Editing an antibody Fv against a Methylobacterium response regulator

The target is a response regulator from Methylobacterium: MAKDFLAGHRVLVVEDDYFIASDLKGELVAAGATVIGPAPSVEAALDLLEEDRPDAAILDVNLLDEKVFPVADALTSDGVPFCFMSGYDRRGMPERYATACWLQKPLGRPKLMSELRRLLDRAA

The starting Fv, with its heavy chain (HC) and light chain (LC) each numbered sequentially, is: VH: QVQLVQSGAEVKKPGSSVKVSCKASGYNSRGNVISWVRQAPGQGLEWMGRIRVYFGIPNYAQKFQGRVTITADKSTSTAYMELSSLRSEDTAVYYCARRLRNGVSLDTLGYWGQGTTVTVSS VL: QSVLTQPPSASGTPGQRVTISCSGSSSNIGSNGVNWYQQLPGTAPKLLIYDNNKRPRGVPDRFSGSKSGTSASLAISGLQSEDEADYYCAAWDDSLGANVFGGGIKLTVL

Folding the sequences together gives this model.
Amino acid sequence: MAKDFLAGHRVLVVEDDYFIASDLKGELVAAGATVIGPAPSVEAALDLLEEDRPDAAILDVNLLDEKVFPVADALTSDGVPFCFMSGYDRRGMPERYATACWLQKPLGRPKLMSELRRLLDRAA
Amino acid sequence: QVQLVQSGAEVKKPGSSVKVSCKASGYNSRGNVISWVRQAPGQGLEWMGRIRVYFGIPNYAQKFQGRVTITADKSTSTAYMELSSLRSEDTAVYYCARRLRNGVSLDTLGYWGQGTTVTVSS
Amino acid sequence: QSVLTQPPSASGTPGQRVTISCSGSSSNIGSNGVNWYQQLPGTAPKLLIYDNNKRPRGVPDRFSGSKSGTSASLAISGLQSEDEADYYCAAWDDSLGANVFGGGIKLTVL
Repeated sequence: MAKDFLAGHRVLVVEDDYFIASDLKGELVAAGATVIGPAPSVEAALDLLEEDRPDAAILDVNLLDEKVFPVADALTSDGVPFCFMSGYDRRGMPERYATACWLQKPLGRPKLMSELRRLLDRAA
Repeated sequence: QVQLVQSGAEVKKPGSSVKVSCKASGYNSRGNVISWVRQAPGQGLEWMGRIRVYFGIPNYAQKFQGRVTITADKSTSTAYMELSSLRSEDTAVYYCARRLRNGVSLDTLGYWGQGTTVTVSS
Repeated sequence: QSVLTQPPSASGTPGQRVTISCSGSSSNIGSNGVNWYQQLPGTAPKLLIYDNNKRPRGVPDRFSGSKSGTSASLAISGLQSEDEADYYCAAWDDSLGANVFGGGIKLTVL
């Protein structure tokens, strides 16, 4: 019997790599979540946030030619919890995000799901 | 009825900065956008940038990157455009304009302020 | 040096149909909707047409827009003396990440 670990929750994914984004969406949907996006850019993510307020978000720090931080700023304004993911260490993170949730790629599925559950429980 | 009211005319010296305000009615939509467009005497319209007001996220034309700052105060429904390091070429009428409505392009400028004349002279 | 190209002027007589052109590229008109603005002398611009062919509330149906490839047109039927104004096309440009305007076209009603 499949576990509905994230059932009833809407999760924004911001990731420009098609295969990573597709894998993340598949895992989140299999866990019962509705995925907003995936959005491949800052502007695409902001367009989605105009119409939909997610329960949580997963943000790839490095998008093709830009950083994800304007999306993080928008989510902060809405009180939406989120976690960064990056292939690099935390150096160079803006000071306002020094203590933010951060996960190093490649990320194991159990760690990702546990951090998402923590974010969703804290927001309730 | 949407109305955009801009601050009054300014006379500035080269090298200084100017900050123009734009107060818009009916402000707190997540999709509200204010844009800034200028027009030098006898010239055409020139887009400077815009801001997604609710989120406070600006976008600037490359020409003005580094000299323009666009901000918003969603509690007062007011947007601001500040242009620094002024030159005589910055003498223009500065317009604010609002997105027509949610669901159309961010840059469909449906409502326009009356304009603010900025004169840069030595 | 406007990104969108418009002829500098056009003219017509009352009652005539006039077409005002705008030329762009695949990164702007070819990929994004075209807006048209009217600017009467001494006034702020006014939106006439958005998303190629849509009229906002209050704009008469004698104003119409169309787009073909990387070019756009504004047509004014039943030309009136109060239509004497400057007309600007505009579109978002994906390459520049900016809204771009044509240089404007002065319409004279003879």

Every complex described here is a computed model, and every binding outcome is a prediction rather than a measurement.

The first mutant is HC V33T/F55Y/L106P. HC Phe55 rests against the target's Leu49 and Ala74, HC Leu106 grazes its Glu43 and Asp47, and HC Val33 makes no lasting contact. The modelled interface improves, and this mutant becomes the template for further edits. HC Tyr55 keeps the old packing and adds packing and a hydrogen bond with target Asp78, while HC Arg99 gains a salt bridge to target Asp47. HC Thr33 and Pro106 add no contacts. The new hydroxyl is a plausible contributor, though this mutant alone cannot separate the edits.

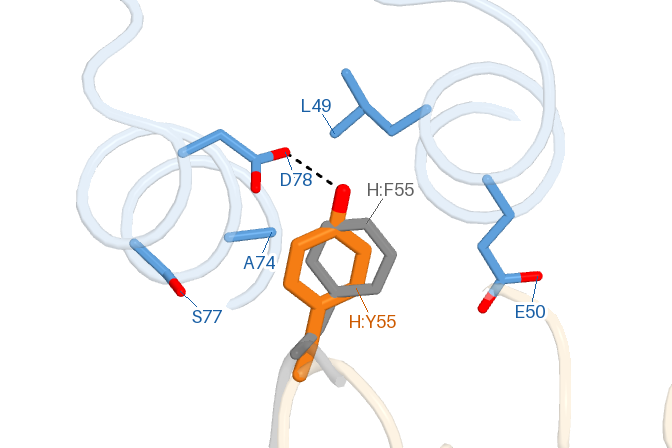
HC F55Y, with the old side chain in gray, the new one in orange, and target Leu49, Glu50, Ala74, Ser77 and Asp78 in blue. In every panel, a dashed line is a polar contact in that particular model; some don't hold up in repeat predictions, and the text doesn't count them.

HC R52K/Y55F/I57R changes three residues in CDR-H2. HC Arg52 forms salt bridges with target Glu43, Asp47 and Glu50, HC Tyr55 bonds to target Asp78, and HC Ile57 leans on target Leu46. The combination is predicted to be strongly deleterious. No reliable bound arrangement emerges. Lysine may lack arginine's reach, and a charge may sit poorly against leucine, but the blame cannot be assigned.

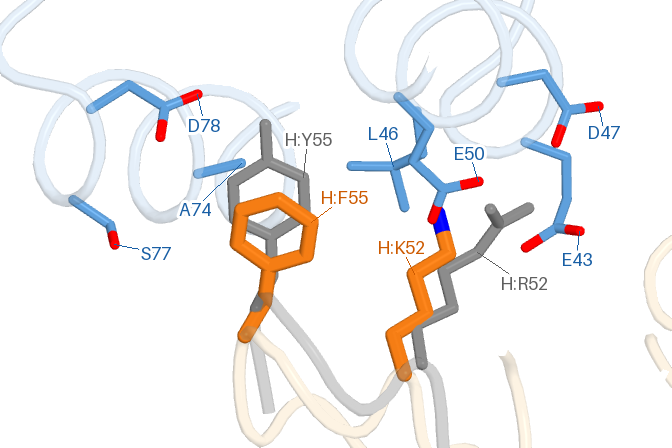
HC Y55F and R52K overlaid on the template's pose, near target Glu43, Asp47, Glu50 and Asp78.

HC Y55F by itself removes only the hydroxyl that bonds to target Asp78, leaving the ring that lies against target Leu49 and Ala74. The modelled interface deteriorates, and the Fv can no longer be placed with confidence. This isolates the value of tyrosine, whose hydrogen bond probably anchors the ring at the edge of a hydrophobic patch.

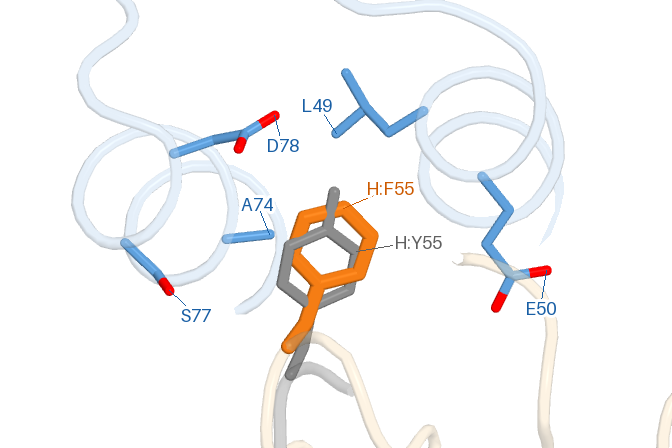
HC Y55F beside target Leu49, Glu50, Ala74, Ser77 and Asp78.

HC Y55F/N102P/P106L combines the same edit with changes in CDR-H3, where HC Asn102 brushes target Glu50 and Glu51, and HC Pro106 brushes target Glu43 and Asp47. The modelled interface deteriorates sharply, leaving no trustworthy pose. The loss exceeds that of Y55F alone, so the CDR-H3 edits seem to add harm, perhaps because moving a proline reshapes the loop.

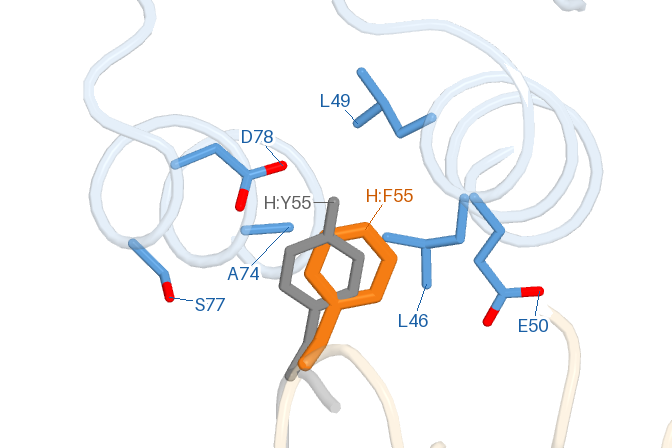
HC Y55F with target Leu46, Leu49, Glu50, Ala74, Ser77 and Asp78.

Next comes HC R30Y/R50N/I57V. HC Arg30, in CDR-H1, hydrogen-bonds to the backbone of target Leu49 and pairs with target Asp78. In CDR-H2, HC Arg50 pairs with target Glu43 and HC Ile57 touches target Leu46. These edits are predicted to be highly deleterious, and the binding geometry becomes uncertain. Losing two positive charges opposite an acidic surface is a likely cause, although the shorter valine could also matter.

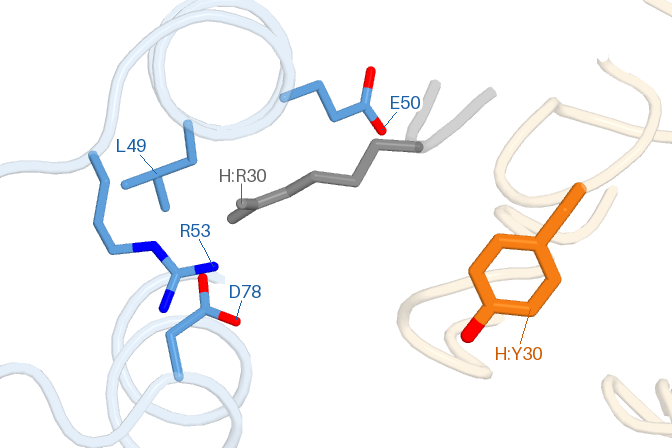
HC R30Y overlaid on the template's pose, near target Leu49, Glu50, Arg53 and Asp78.

HC R52I replaces just the arginine that bridges target Glu43, Asp47 and Glu50 and lies against target Leu46. The modelled interface deteriorates severely, with no dependable placement of the Fv. Those acids lie on successive turns of a helix. Arginine's long chain and broad, charged tip can engage them together, which a short, nonpolar isoleucine presumably cannot.

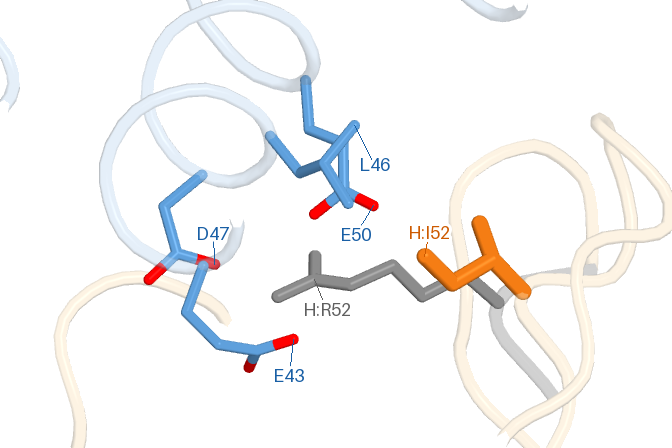
HC R52I overlaid on the template's pose, near target Glu43, Leu46, Asp47 and Glu50.

HC Y54N puts a small polar side chain in place of a CDR-H2 tyrosine that only skims target Asp78 in the template. The edit is predicted to be neutral and is not kept. HC Asn54 skims the same residue, suggesting that this ring contributes much less than its neighbor, HC Tyr55.

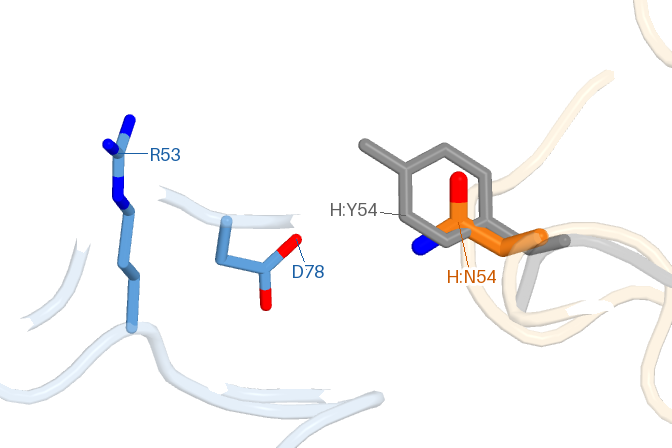
HC Y54N beside target Arg53 and Asp78.

HC R52H/Y55N/P106N alters the arginine facing the target's acidic helix, the tyrosine on target Leu49, Ala74 and Asp78, and the proline lightly touching target Glu43 and Asp47. The mutant is predicted to be strongly deleterious, and its contacts cannot be read reliably. Histidine is shorter than arginine and mostly uncharged, while asparagine offers little packing surface, so both salt bridges and hydrophobic contact may suffer.

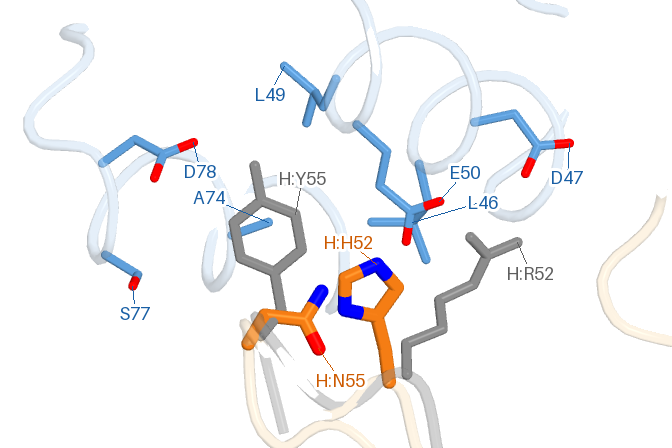
HC Y55N and R52H overlaid on the template's pose, near target Asp47, Leu49, Glu50, Ala74 and Asp78.

HC Y55P/I57W changes the pair that covers the target's Leu46, Leu49 and Ala74. The modelled interface deteriorates greatly, and no convincing complex results. Proline has neither the aromatic ring nor the hydroxyl and may distort CDR-H2, while tryptophan may be too bulky beside target Leu46. Either or both could be responsible.

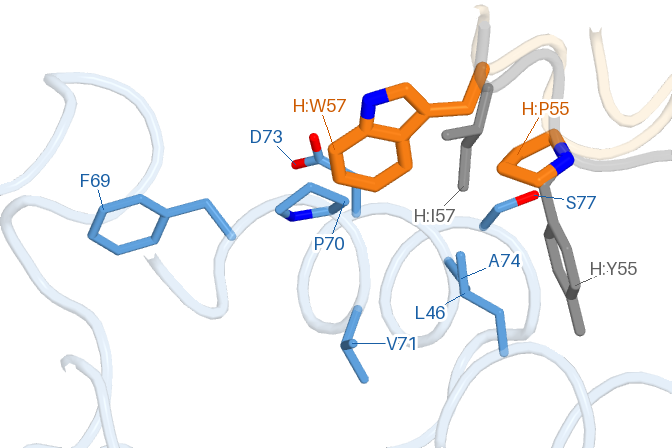
HC Y55P and I57W overlaid on the template's pose, near target Leu46, Phe69, Pro70 and Ala74.

HC P58T/LC G33D edits CDR-H2 and CDR-L1 at residues that have no persistent contact with the target. The pair is predicted to be beneficial, and both edits enter the template. Neither HC Thr58 nor LC Asp33 makes a persistent contact either, so the contacts do not explain the gain. Replacing the proline might let the neighboring CDR-H2 residues settle differently.

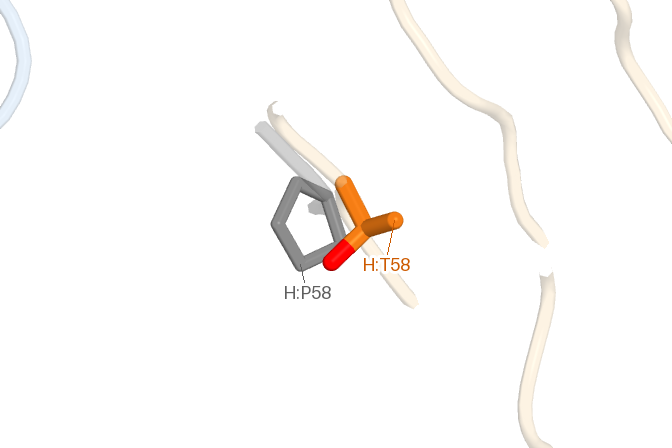
HC P58T, with no target residue close enough to draw.

HC R30M swaps out the arginine that bonds to the backbone of target Leu49, pairs with target Asp78 and now also rests on target Glu50. The modelled interface deteriorates sharply, and the pose is left in doubt. Methionine is long and flexible but has no charge or hydrogen-bond donor. The charged tip therefore seems to be what matters, which also fits the earlier mutant with tyrosine here.

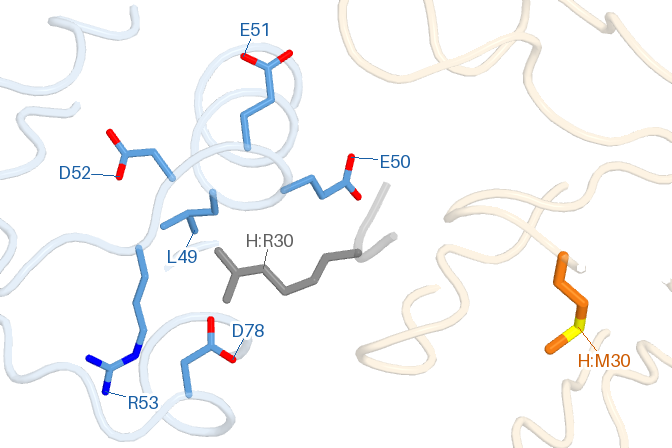
HC R30M overlaid on the template's pose, near target Leu49, Glu50, Arg53 and Asp78.

HC G103K/LC W92K places a lysine in each CDR3. The backbone of HC Gly103 hydrogen-bonds to target Glu51, and LC Trp92 lies against target Glu43. The result is predicted to be neutral, so the template stays. HC Lys103 packs and forms a salt bridge with target Glu51, and HC Asn102 gains packing and a hydrogen bond there, but LC Lys92 has no stable contact. A gain on one chain may offset a loss on the other.

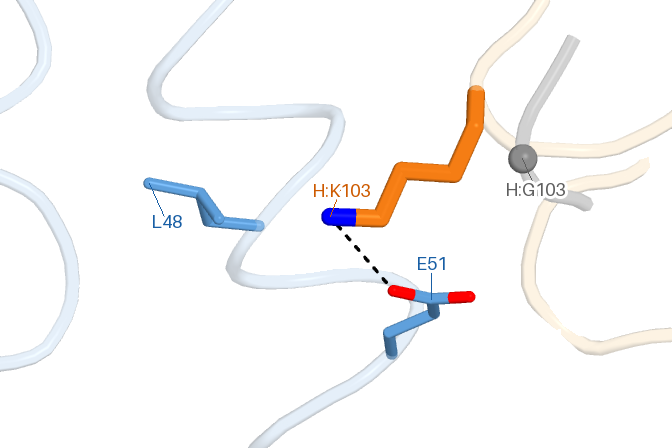
HC G103K beside target Leu48 and Glu51.

HC D107G removes an acidic CDR-H3 side chain that has no regular contact with the target. The modelled interface improves greatly, and the edit is carried forward. HC Gly107 makes no regular contact itself, but other contacts shift. HC Arg99 trades its salt bridge with target Glu50 for one with Glu43, HC Arg52 bonds to the backbone of target Glu43, and HC Asn102 bonds to that of target Asp47. HC Gly103 loses its bond to target Glu51. Glycine may free the loop to reseat, and removing a negative charge may ease repulsion from the acidic target.

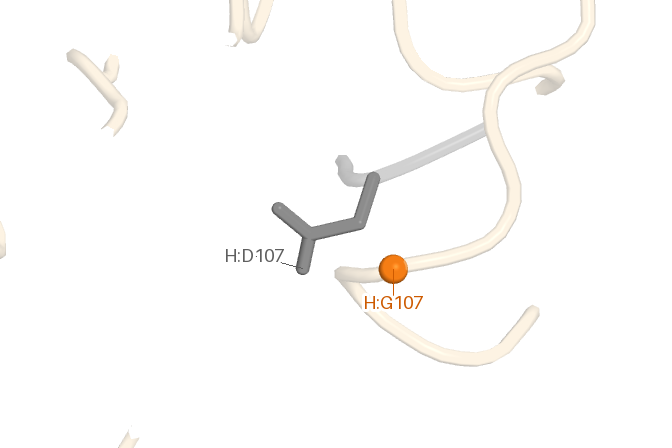
HC D107G, with no target residue near enough to show.

LC D33G restores the original glycine in CDR-L1, where the aspartate has no lasting target contact. The reversal is predicted to be neutral, and the template keeps LC Asp33. Glycine makes no lasting contact either. This hints that HC P58T drove the earlier paired gain, although it is never tested alone and the template has since changed.

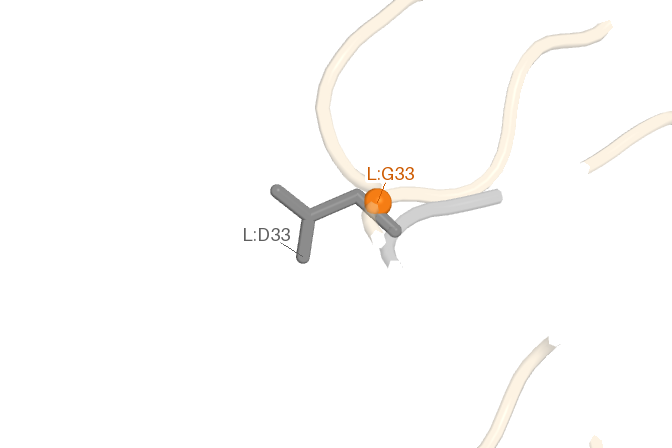
LC D33G, with no target residue within drawing range.

HC Y55R/I57Q replaces the tyrosine now nestled against target Leu49, Glu50, Ala74 and Asp78, along with the isoleucine on target Leu46. The mutant is predicted to be strongly deleterious and yields no well-defined pose. Arginine could in principle pair with target Asp78, but these polar side chains probably cover the hydrophobic patch poorly.

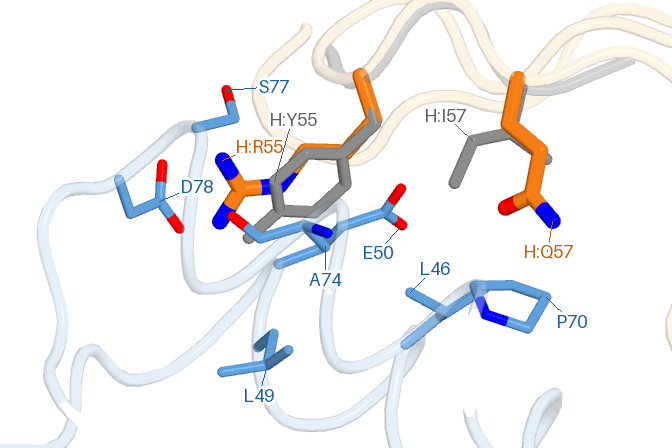
HC Y55R and I57Q overlaid on the template's pose, near target Leu46, Leu49, Ala74 and Asp78.

The best design carries HC V33T/F55Y/P58T/L106P/D107G and LC G33D. Its interface is modelled with confidence and is predicted to be far better than the starting one.

Its sequence is: VH: QVQLVQSGAEVKKPGSSVKVSCKASGYNSRGNTISWVRQAPGQGLEWMGRIRVYYGITNYAQKFQGRVTITADKSTSTAYMELSSLRSEDTAVYYCARRLRNGVSPGTLGYWGQGTTVTVSS VL: QSVLTQPPSASGTPGQRVTISCSGSSSNIGSNDVNWYQQLPGTAPKLLIYDNNKRPRGVPDRFSGSKSGTSASLAISGLQSEDEADYYCAAWDDSLGANVFGGGIKLTVL

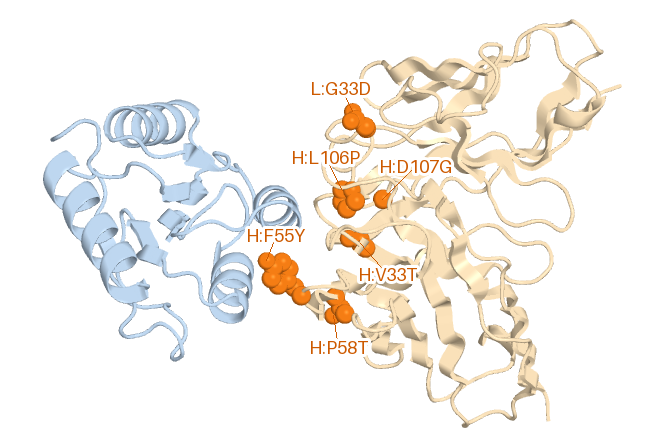
The whole final complex, with the target in pale blue, the binder in pale orange and side chains that differ from the start as orange spheres.

Against this target, the predictions favor well-placed arginines facing the acidic helices. HC Arg52 spans target Glu43, Asp47 and Glu50, while HC Arg30 links target Asp78 to the backbone of target Leu49 and Glu50. A nonpolar replacement at either position is predicted to be very costly. HC Arg50 and Arg99 add salt bridges, though neither is edited alone. For the hydrophobic patch, the models prefer tyrosine at HC 55, with its ring on target Leu49 and Ala74 and its hydroxyl on target Asp78. They also retain HC Ile57 on target Leu46, although every replacement there comes with other edits.

Around this core, the predictions favor glycine over aspartate at HC 107, in a CDR-H3 whose Asn102 and Gly103 bond to target Asp47 and whose Pro106 rests on target Glu43. HC 54 and LC 33 tolerate the alternatives tried. The models argue against stripping the central arginines, trading the HC Tyr55 and Ile57 pair for polar side chains, or assuming that extra positive charge helps wherever it is put.